A lone tyrosine sits among the glutamates, lysines and hydrophobic side chains of this binding site, which spans helices, strands and a loop. The target is a Phage-Barnase-EndoU-ColicinE5/D-RelE like nuclease 4 domain-containing protein from Bacilli, possibly just one domain of it.

Target sequence: MTYTLEWLETFDGEIDILNVDMSCLANTIEKYVSQYKYVYQTNMENYPEIVLSVPNSSIPHLLGLSRDHHVNLPTNNAGSIFEGLKDDWTLQRLNKADNGWFNENKFKIVGTLLLYQMLHVMECKFYTTDGILNRKVGKRFRRDNIYFVVFKLSNGISYTVELSHEQGNQYFPRSLKINDTLITNCREIELKLVDKKRFKTAKVRKVNWPS

Starting minibinder, 74 residues: SLEEKLETKIKKFERLVKNYRKLVEELREAIRRARENPSKETILEVRRSTFSTGYAYRLISVVLRMISQILEAM

Predicted structure:
């Protein structure tokens, strides 16, 4: 079962987080968001074009699930974690395994459902750390990096996806941050989505939740 | 309020329409360049501009659906 595309396009950040169906979330993300390459034209001189690859394995990182110190999971392989979410790794099971994870990361569930809007350049702003001279801000952020920010006015919570620069003009999602107030000190940039291409899903070992 | 949400979406709609008109003009220009000088680069420019224009149209339809939903709740 998945959320509809229309639901994703109109989602306003208001959801009962405690009752989110993680299988519905993971299947929806895989259908409309992950396993795509996104090509953007930018107004940056150094990067007039960037390519963002969003594998399934990025999603557990954004949810705060791929870090060993937060959750006692049967595996630390991000691709296998994503496959678990599609099946029997329910929110209830994750919360029982590490209640600290949910309390610390619950708004990242909301941010993950907002990824469609962020990556499709709907209601969000973009920032770069290119040309930042403030050493304190620069140490907080990677240099020559791009960030996506979504503001949801009804609840005041902001969501930021930090990208990781791989090489050349290639990027991938690194982390999801909640209420990151430092990002607006960076230089605002413009991105235009010019292409979206699906790529083949790699085979990943399935790990069932232990009884 | 529903009135404030409606006003916000109407302003968003107006911005999207302006952007869509700009993208249509860019697409017309890309097509003109490709007709004058057919090449791998000019054809790619048309393909990308077509994608961006089509997606901008999709966004307008989404916002209109939001506006319709707000009006039904009023």
């Amino acid at each position: 079962m998945t959320y509809t595309l229309e639901w994703l396009e109109t989602f306003d950040g208001e959801i009962d987080i405690l009752n989110v169906d993680m299988s519905c979330l993971a299947n929806t993300i895989e259908k409309y968001v992950s396993q795509y390459k996104y090509v953007y034209q930018t107004n940056m001189e150094n990067y007039p074009e960037i390519v963002l690859s969003v594998p399934n394995s990025s999603i557990p990182h954004l949810l705060g699930l791929s870090r060993d110190h937060h959750v006692n999971l049967p595996t630390n392989n991000a691709g296998s974690i994503f496959e678990g979410l599609k099946d029997d790794w329910t929110l209830q099971r994750l919360n029982k395994a590490d209640n600290g994870w949910f309390n610390e990361n619950k708004f990242k569930i909301v941010g993950t459902l907002l990824l469609y809007q962020m990556l499709h350049v709907m209601e969000c702003k973009f920032y770069t750390t290119d040309g930042i001279l403030n050493r304190k801000v620069g140490k907080r952020f990677r240099r020559d990096n791009i960030y996506f920010v979504v503001f949801k006015l009804s609840n005041g919570i902001s969501y930021t996806v930090e990208l990781s620069h791989e090489q050349g003009n290639q990027y991938f999602p690194r982390s999801l941050k909640i209420n990151d107030t430092l990002i607006t000190n960076c230089r605002e940039i413009e991105l235009k989505l010019v292409d979206k291409k699906r790529f083949k899903t790699a085979k990943v070992r399935k790990v069932n939740w232990p009884s | 309020s529903l009135e404030e949400k409606l006003e916000t979406k109407i302003k968003k709609f107006e911005r999207l329409v302006k952007n869509y008109r700009k993208l249509v003009e860019e697409l017309r220009e890309a097509i003109r360049r490709a007709r004058e000088n057919p090449s791998k680069e000019t054809i790619l420019e048309v393909r990308r501009s077509t994608f961006s224009t089509g997606y901008a149209y999709r966004l307008i339809s989404v916002v209109l659906r939001m506006i319709s939903q707000i009006l039904e709740a009023m």

All structures and binding effects described here are predicted by computation, and none is measured in a laboratory. The binder meets the target mainly through its second helix, with a few contacts from its first. Each mutant is made from, and compared with, the best design so far, called the working design. Residues belong to the binder unless marked as the target's.

What does p.Arg48Tyr + p.Leu59Ile do in the second helix, where Arg48 forms a salt bridge with target Glu49 and rests on target Val194, and Leu59 touches target Met122?

Prediction: The mutant ranks better and becomes the working design. Tyr48 gives up the salt bridge, but both hydrophobic contacts remain. A ring may suit the valine's surface, though either substitution could be responsible.

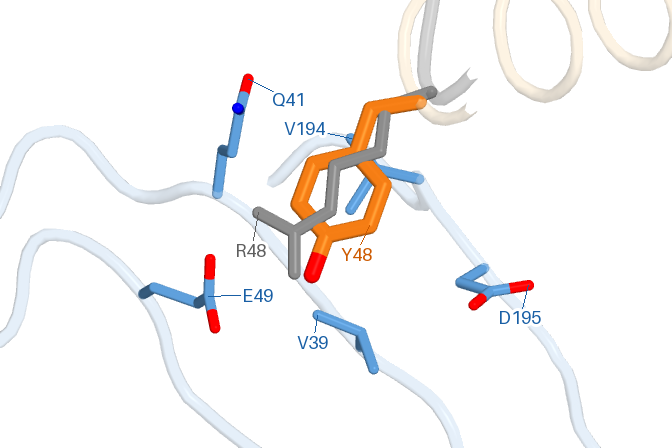
p.Arg48Tyr near target Glu49 and Val194, with the old side chain gray, the new one orange and target residues blue. These views use one predicted model apiece and draw its polar contacts as dashes; only those that persist from model to model count as bonds in the text.

Arg58 pairs with target Glu9, so what follows when p.Arg58Glu reverses its charge?

Prediction: It ranks worse and is dropped. Glu58 finds no steady partner, although Arg47 gains a salt bridge to target Asp195. The acidic target helix probably repels another carboxylate.

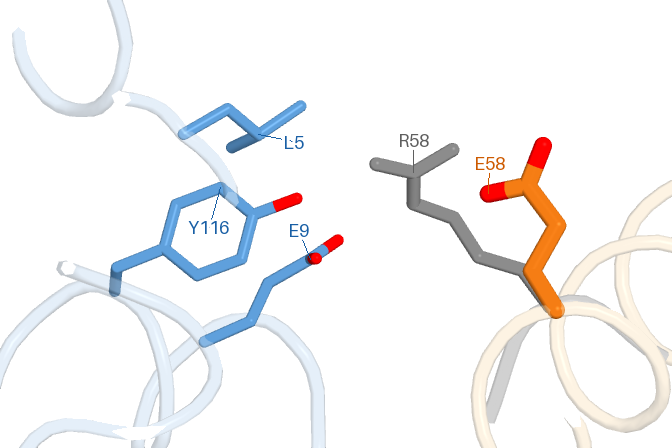
p.Arg58Glu with target Leu5, Glu9 and Tyr116.

How does p.Tyr55Gln fare, given that Tyr55 hydrogen-bonds to target Tyr116 and leans on target His120?

Prediction: It ranks better and is carried forward. Gln55 settles against target Leu193 instead, and Arg47 pairs with target Asp195. The slimmer side chain may let the helix sit more comfortably along the target strand.

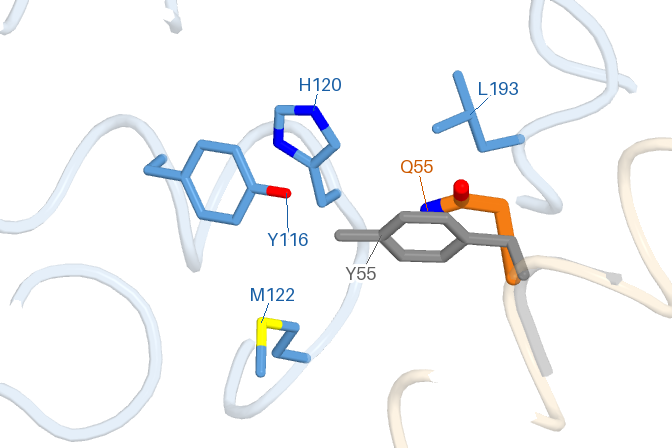
p.Tyr55Gln among target Tyr116, His120, Met122 and Leu193.

What comes of p.Lys18Ala, at a first-helix position with no lasting target contact?

Prediction: The ranking is about the same, and Lys18 stays. Alanine makes no contact either, as expected away from the interface.

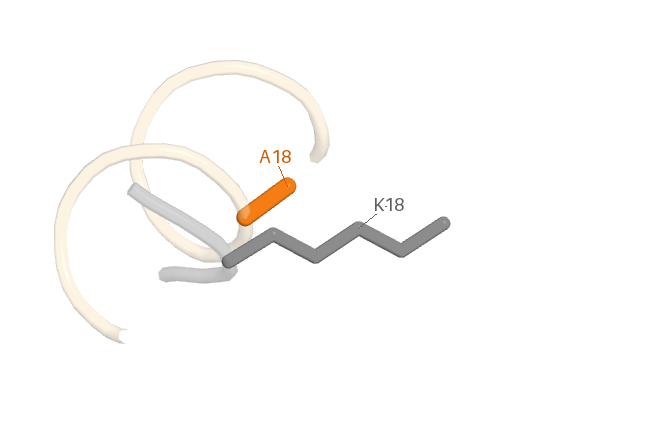
p.Lys18Ala, with no target residue near enough to draw.

Phe51 lies along target Leu193, Val194, Asp195 and Lys196, and Gln55 shares that leucine. What happens with p.Phe51Met + p.Gln55Gly?

Prediction: This mutant ranks far worse and is discarded. It cannot be placed on the target with confidence. Losing the flat ring may cost packing, and glycine may loosen the helix, but the two effects cannot be separated.

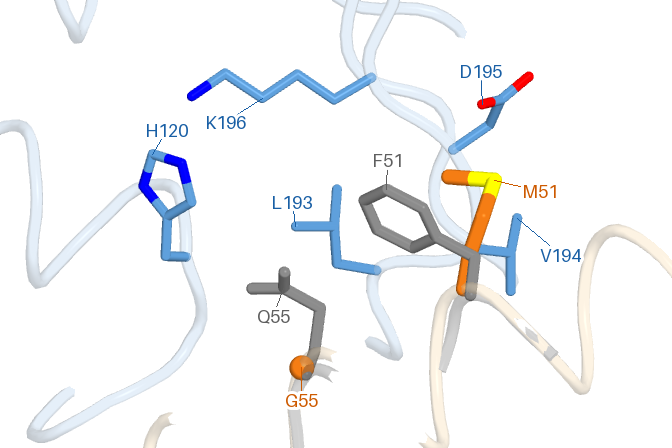
p.Phe51Met + p.Gln55Gly, overlaid on the earlier pose, with target His120 and Leu193 through Lys196.

Farther along the second helix, Met66 rests on target Thr10. Where does p.Met66Asn land?

Prediction: It ranks worse, so methionine stays. Asn66 only grazes the threonine. Gln55 also loses target Leu193, Val62 loses target Met122, and Arg65 loses its salt bridge to target Glu9. A long nonpolar side chain here seems to help seat the whole helix.

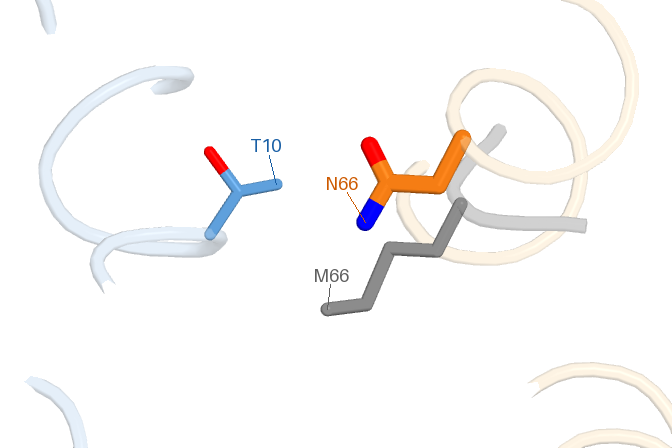
p.Met66Asn beside target Thr10.

What about p.Tyr48Arg + p.Phe51Arg + p.Gln55Tyr, which replaces three residues that together cover target Leu193 through Lys196?

Prediction: The combination ranks worse and is set aside. Arg48 regains target Glu49 while keeping target Val194, and Tyr55 touches target Leu193. Arg51 forms a salt bridge with target Asp195 but leaves the rest of the strand. Ion pairs may be a poor exchange for broad packing, though undoing two earlier substitutions could also matter.

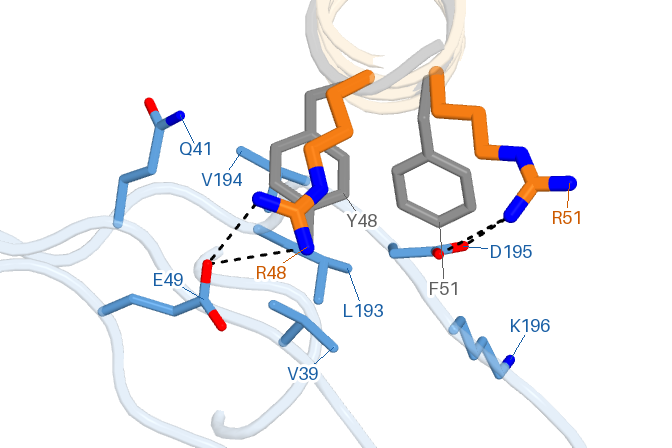
p.Phe51Arg + p.Tyr48Arg with target Glu49 and Leu193 through Lys196.

Lys12 lies against target Glu123 in a salt bridge, Leu44 has no steady partner, and Gln69 brushes target Glu6. How does p.Lys12Phe + p.Leu44Lys + p.Gln69Lys compare?

Prediction: It ranks better, and all three substitutions are kept. Phe12 rests on target Glu123, Lys44 just reaches target Glu49, Lys69 has no stable contact, and Arg65 leaves target Glu6. Ring packing or added positive charge near target acids might help, but the contacts give no clear explanation.

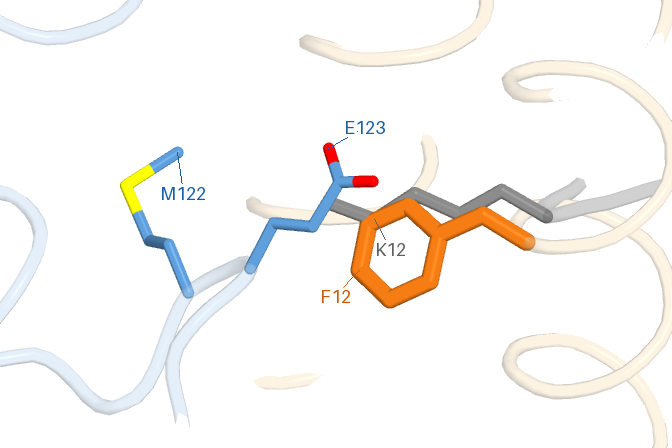
p.Lys12Phe beside target Met122 and Glu123.

What does p.Phe51Trp do by enlarging the ring that spans target Leu193 through Lys196?

Prediction: The result ranks far worse, and Phe51 is retained. Tryptophan touches the same residues, so the contacts do not explain the drop. Its bulk may be hard to accommodate.

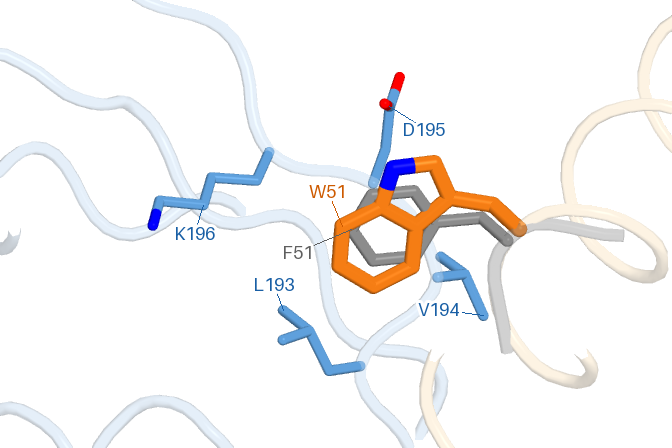
p.Phe51Trp against target Leu193 through Lys196.

With Lys44 skimming target Glu49 and Gln55 against target Leu193, what is the effect of p.Lys44Asp + p.Gln55Gly?

Prediction: The pair ranks far worse and is not kept. No reliable binding arrangement emerges. Both mutants with Gly55 behave this way, which suggests a destabilized helix, although aspartate near target Glu49 could add repulsion.

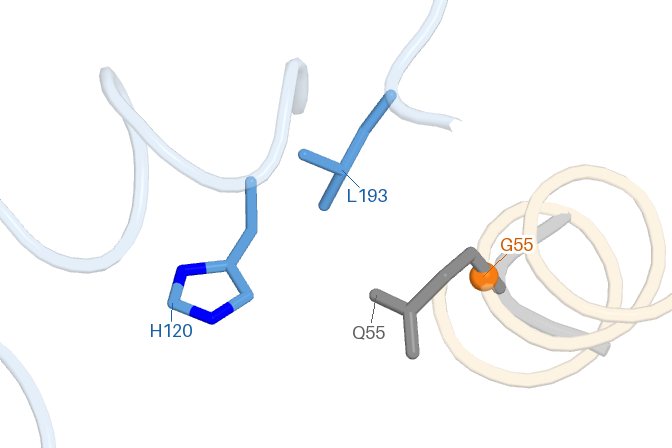
p.Gln55Gly, overlaid on the earlier pose, with target His120 and Leu193.

Thr42 has no steady contact, while Tyr48 covers target Val194 and Asp195 beside Phe51. How does p.Thr42Ser + p.Tyr48Arg + p.Phe51Arg turn out?

Prediction: It ranks far worse, leaving the working design unchanged. The binder docks differently, with Arg48 on target Val194 and neither Ser42 nor Arg51 engaged. Removing both rings plausibly costs the helix its register on the strand.

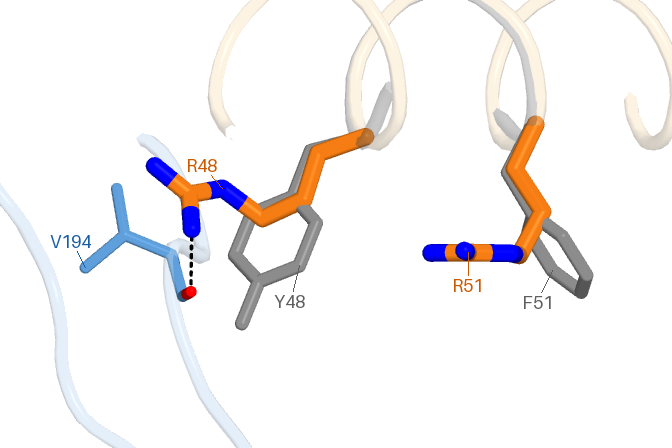
p.Tyr48Arg + p.Phe51Arg near target Val194, with the old binder overlaid on the mutant's pose.

What if p.Tyr48Leu alone replaces the ring lying on target Val194 and Asp195?

Prediction: Leucine ranks worse, so tyrosine remains. The same target residues are touched, leaving the cause uncertain, but a broad, polar-tipped ring may match this partly charged surface more closely.

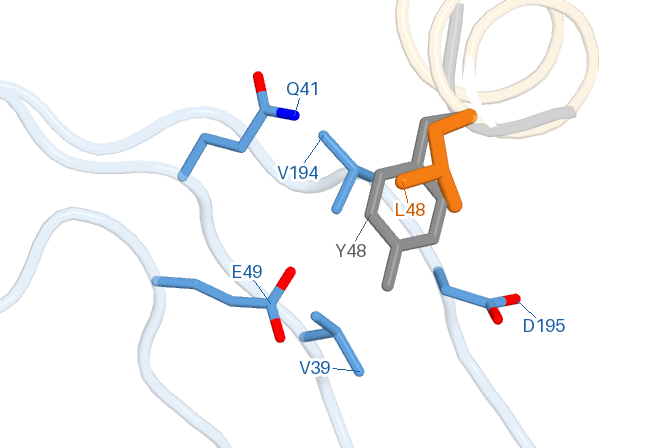
p.Tyr48Leu with target Val39, Gln41, Glu49, Val194 and Asp195.

Gln55 touches target Leu193, and Arg65 pairs with target Glu9. What does p.Gln55His + p.Arg65Met bring?

Prediction: The mutant ranks about level and is not adopted. His55 keeps the leucine contact, meets target His120 and hydrogen-bonds to its backbone. Met65 trades the salt bridge for packing against target Glu6. Gains and losses may cancel, or both substitutions may be neutral.

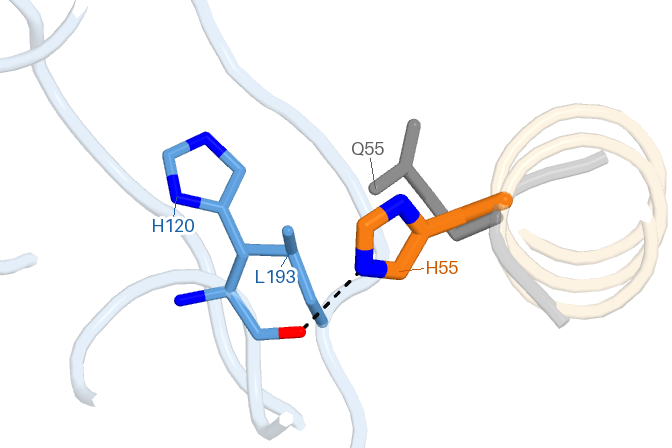
p.Gln55His with target His120 and Leu193.

Phe12 rests on target Glu123, Glu26 pairs with target Lys192, and Ser52 touches that lysine while hydrogen-bonding to the backbone of target Leu193. What follows from p.Phe12Thr + p.Glu26Lys + p.Ser52Asn?

Prediction: Ranking far worse, this mutant is dropped. The binder shifts, all three positions disengage, and Arg47 and Tyr48 lose target Asp195. Lys26 may repel the target lysine, and asparagine may be too large for serine's close approach to the backbone.

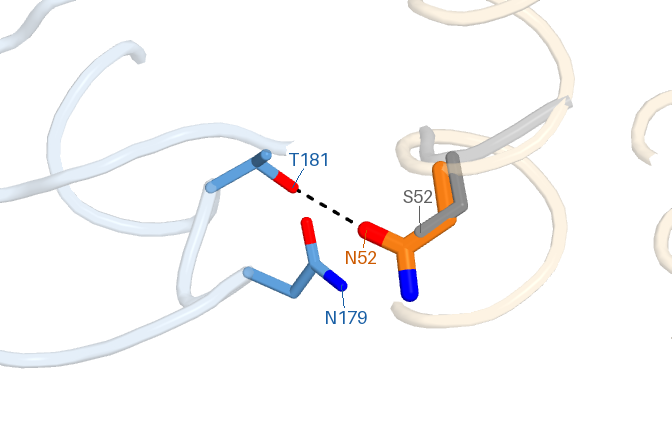
p.Ser52Asn near target Asn179 and Thr181, with the old binder overlaid on the mutant's pose.

How does the design respond to p.Phe51Trp + p.Arg58Trp, which changes the ring on the target strand and a partner of target Glu9?

Prediction: It ranks far worse, and neither substitution is kept. The binder adopts another pose, with Trp58 on target Glu123. Trp51 hydrogen-bonds to target Tyr127 and lies among target Val149, Phe151, Ser158, Ile183 and Thr184. Since Trp51 alone causes a large drop, Trp58 need not be to blame.

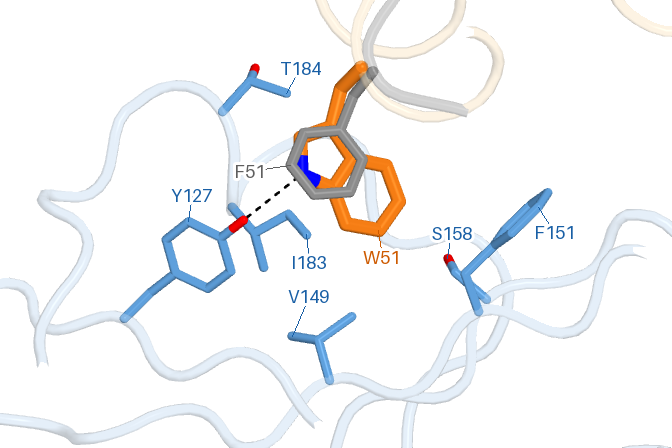
p.Phe51Trp near target Tyr127, Phe151 and Ile183, with the old binder overlaid on the mutant's pose.

What happens when p.Phe12Tyr adds a hydroxyl to the ring on target Glu123?

Prediction: The ranking is essentially unchanged, and Phe12 stays. Tyr12 keeps the packing and hydrogen-bonds to that glutamate's backbone, perhaps only replacing a bond to water.

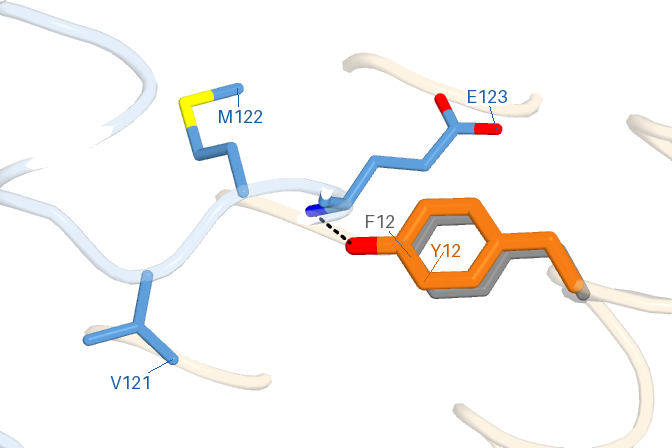
p.Phe12Tyr beside target Val121, Met122 and Glu123.

Arg47 pairs with target Asp195 close to the like charge of target Lys197, and Arg58 pairs with target Glu9. Where does p.Arg47Glu + p.Arg58Tyr rank?

Prediction: It roughly ties with the working design, which is retained. Glu47 has no steady partner, Tyr58 lies against target Glu9 and hydrogen-bonds to it and to target Tyr116, and Tyr48 gains target Glu49. These contacts may offset the lost salt bridges.

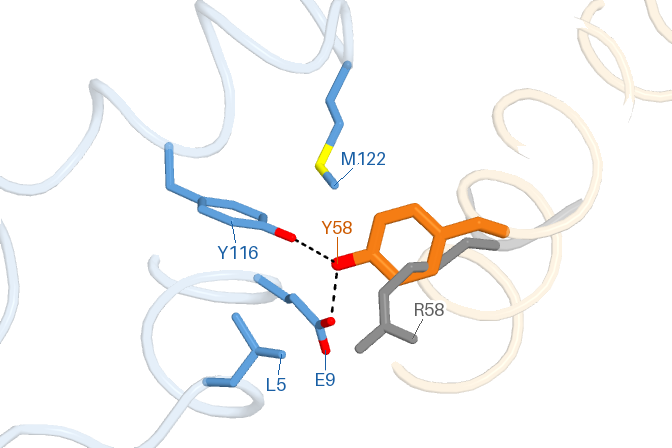
p.Arg58Tyr with target Leu5, Glu9, Tyr116 and Met122.

The best design overall carries p.Lys12Phe + p.Leu44Lys + p.Arg48Tyr + p.Tyr55Gln + p.Leu59Ile + p.Gln69Lys. It ranks far better than the start, and its interface is predicted with confidence.

Final sequence: SLEEKLETKIKFFERLVKNYRKLVEELREAIRRARENPSKETIKEVRYSTFSTGQAYRIISVVLRMISKILEAM

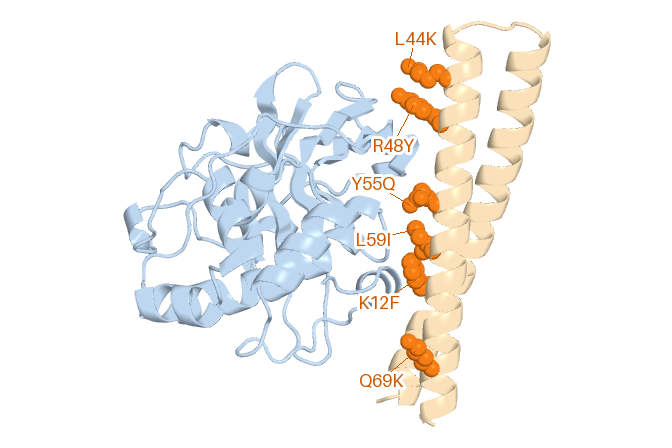
The final complex, with the target pale blue, the binder pale orange and side chains that differ from the start as orange spheres.

The predictions favor a helix laid along the target strand from Lys192 to Lys196. Phenylalanine suits binder position 51 and tyrosine position 48, with a small serine at 52 reaching the target backbone and glutamine, or perhaps histidine, at 55. Glu26 complements target Lys192.

Toward the target's loop and acidic helix, the favored design places an aromatic ring at 12, nonpolar side chains at 59, 62 and 66, and a hydrogen-bond donor at 58, either arginine or possibly tyrosine. The predictions argue against tryptophan at 51, leucine at 48, glutamate at 58 and asparagine at 66. On the evidence of combined substitutions only, they also disfavor glycine at 55, arginine or methionine at 51, and giving up the contacts of positions 12, 26 and 52 together.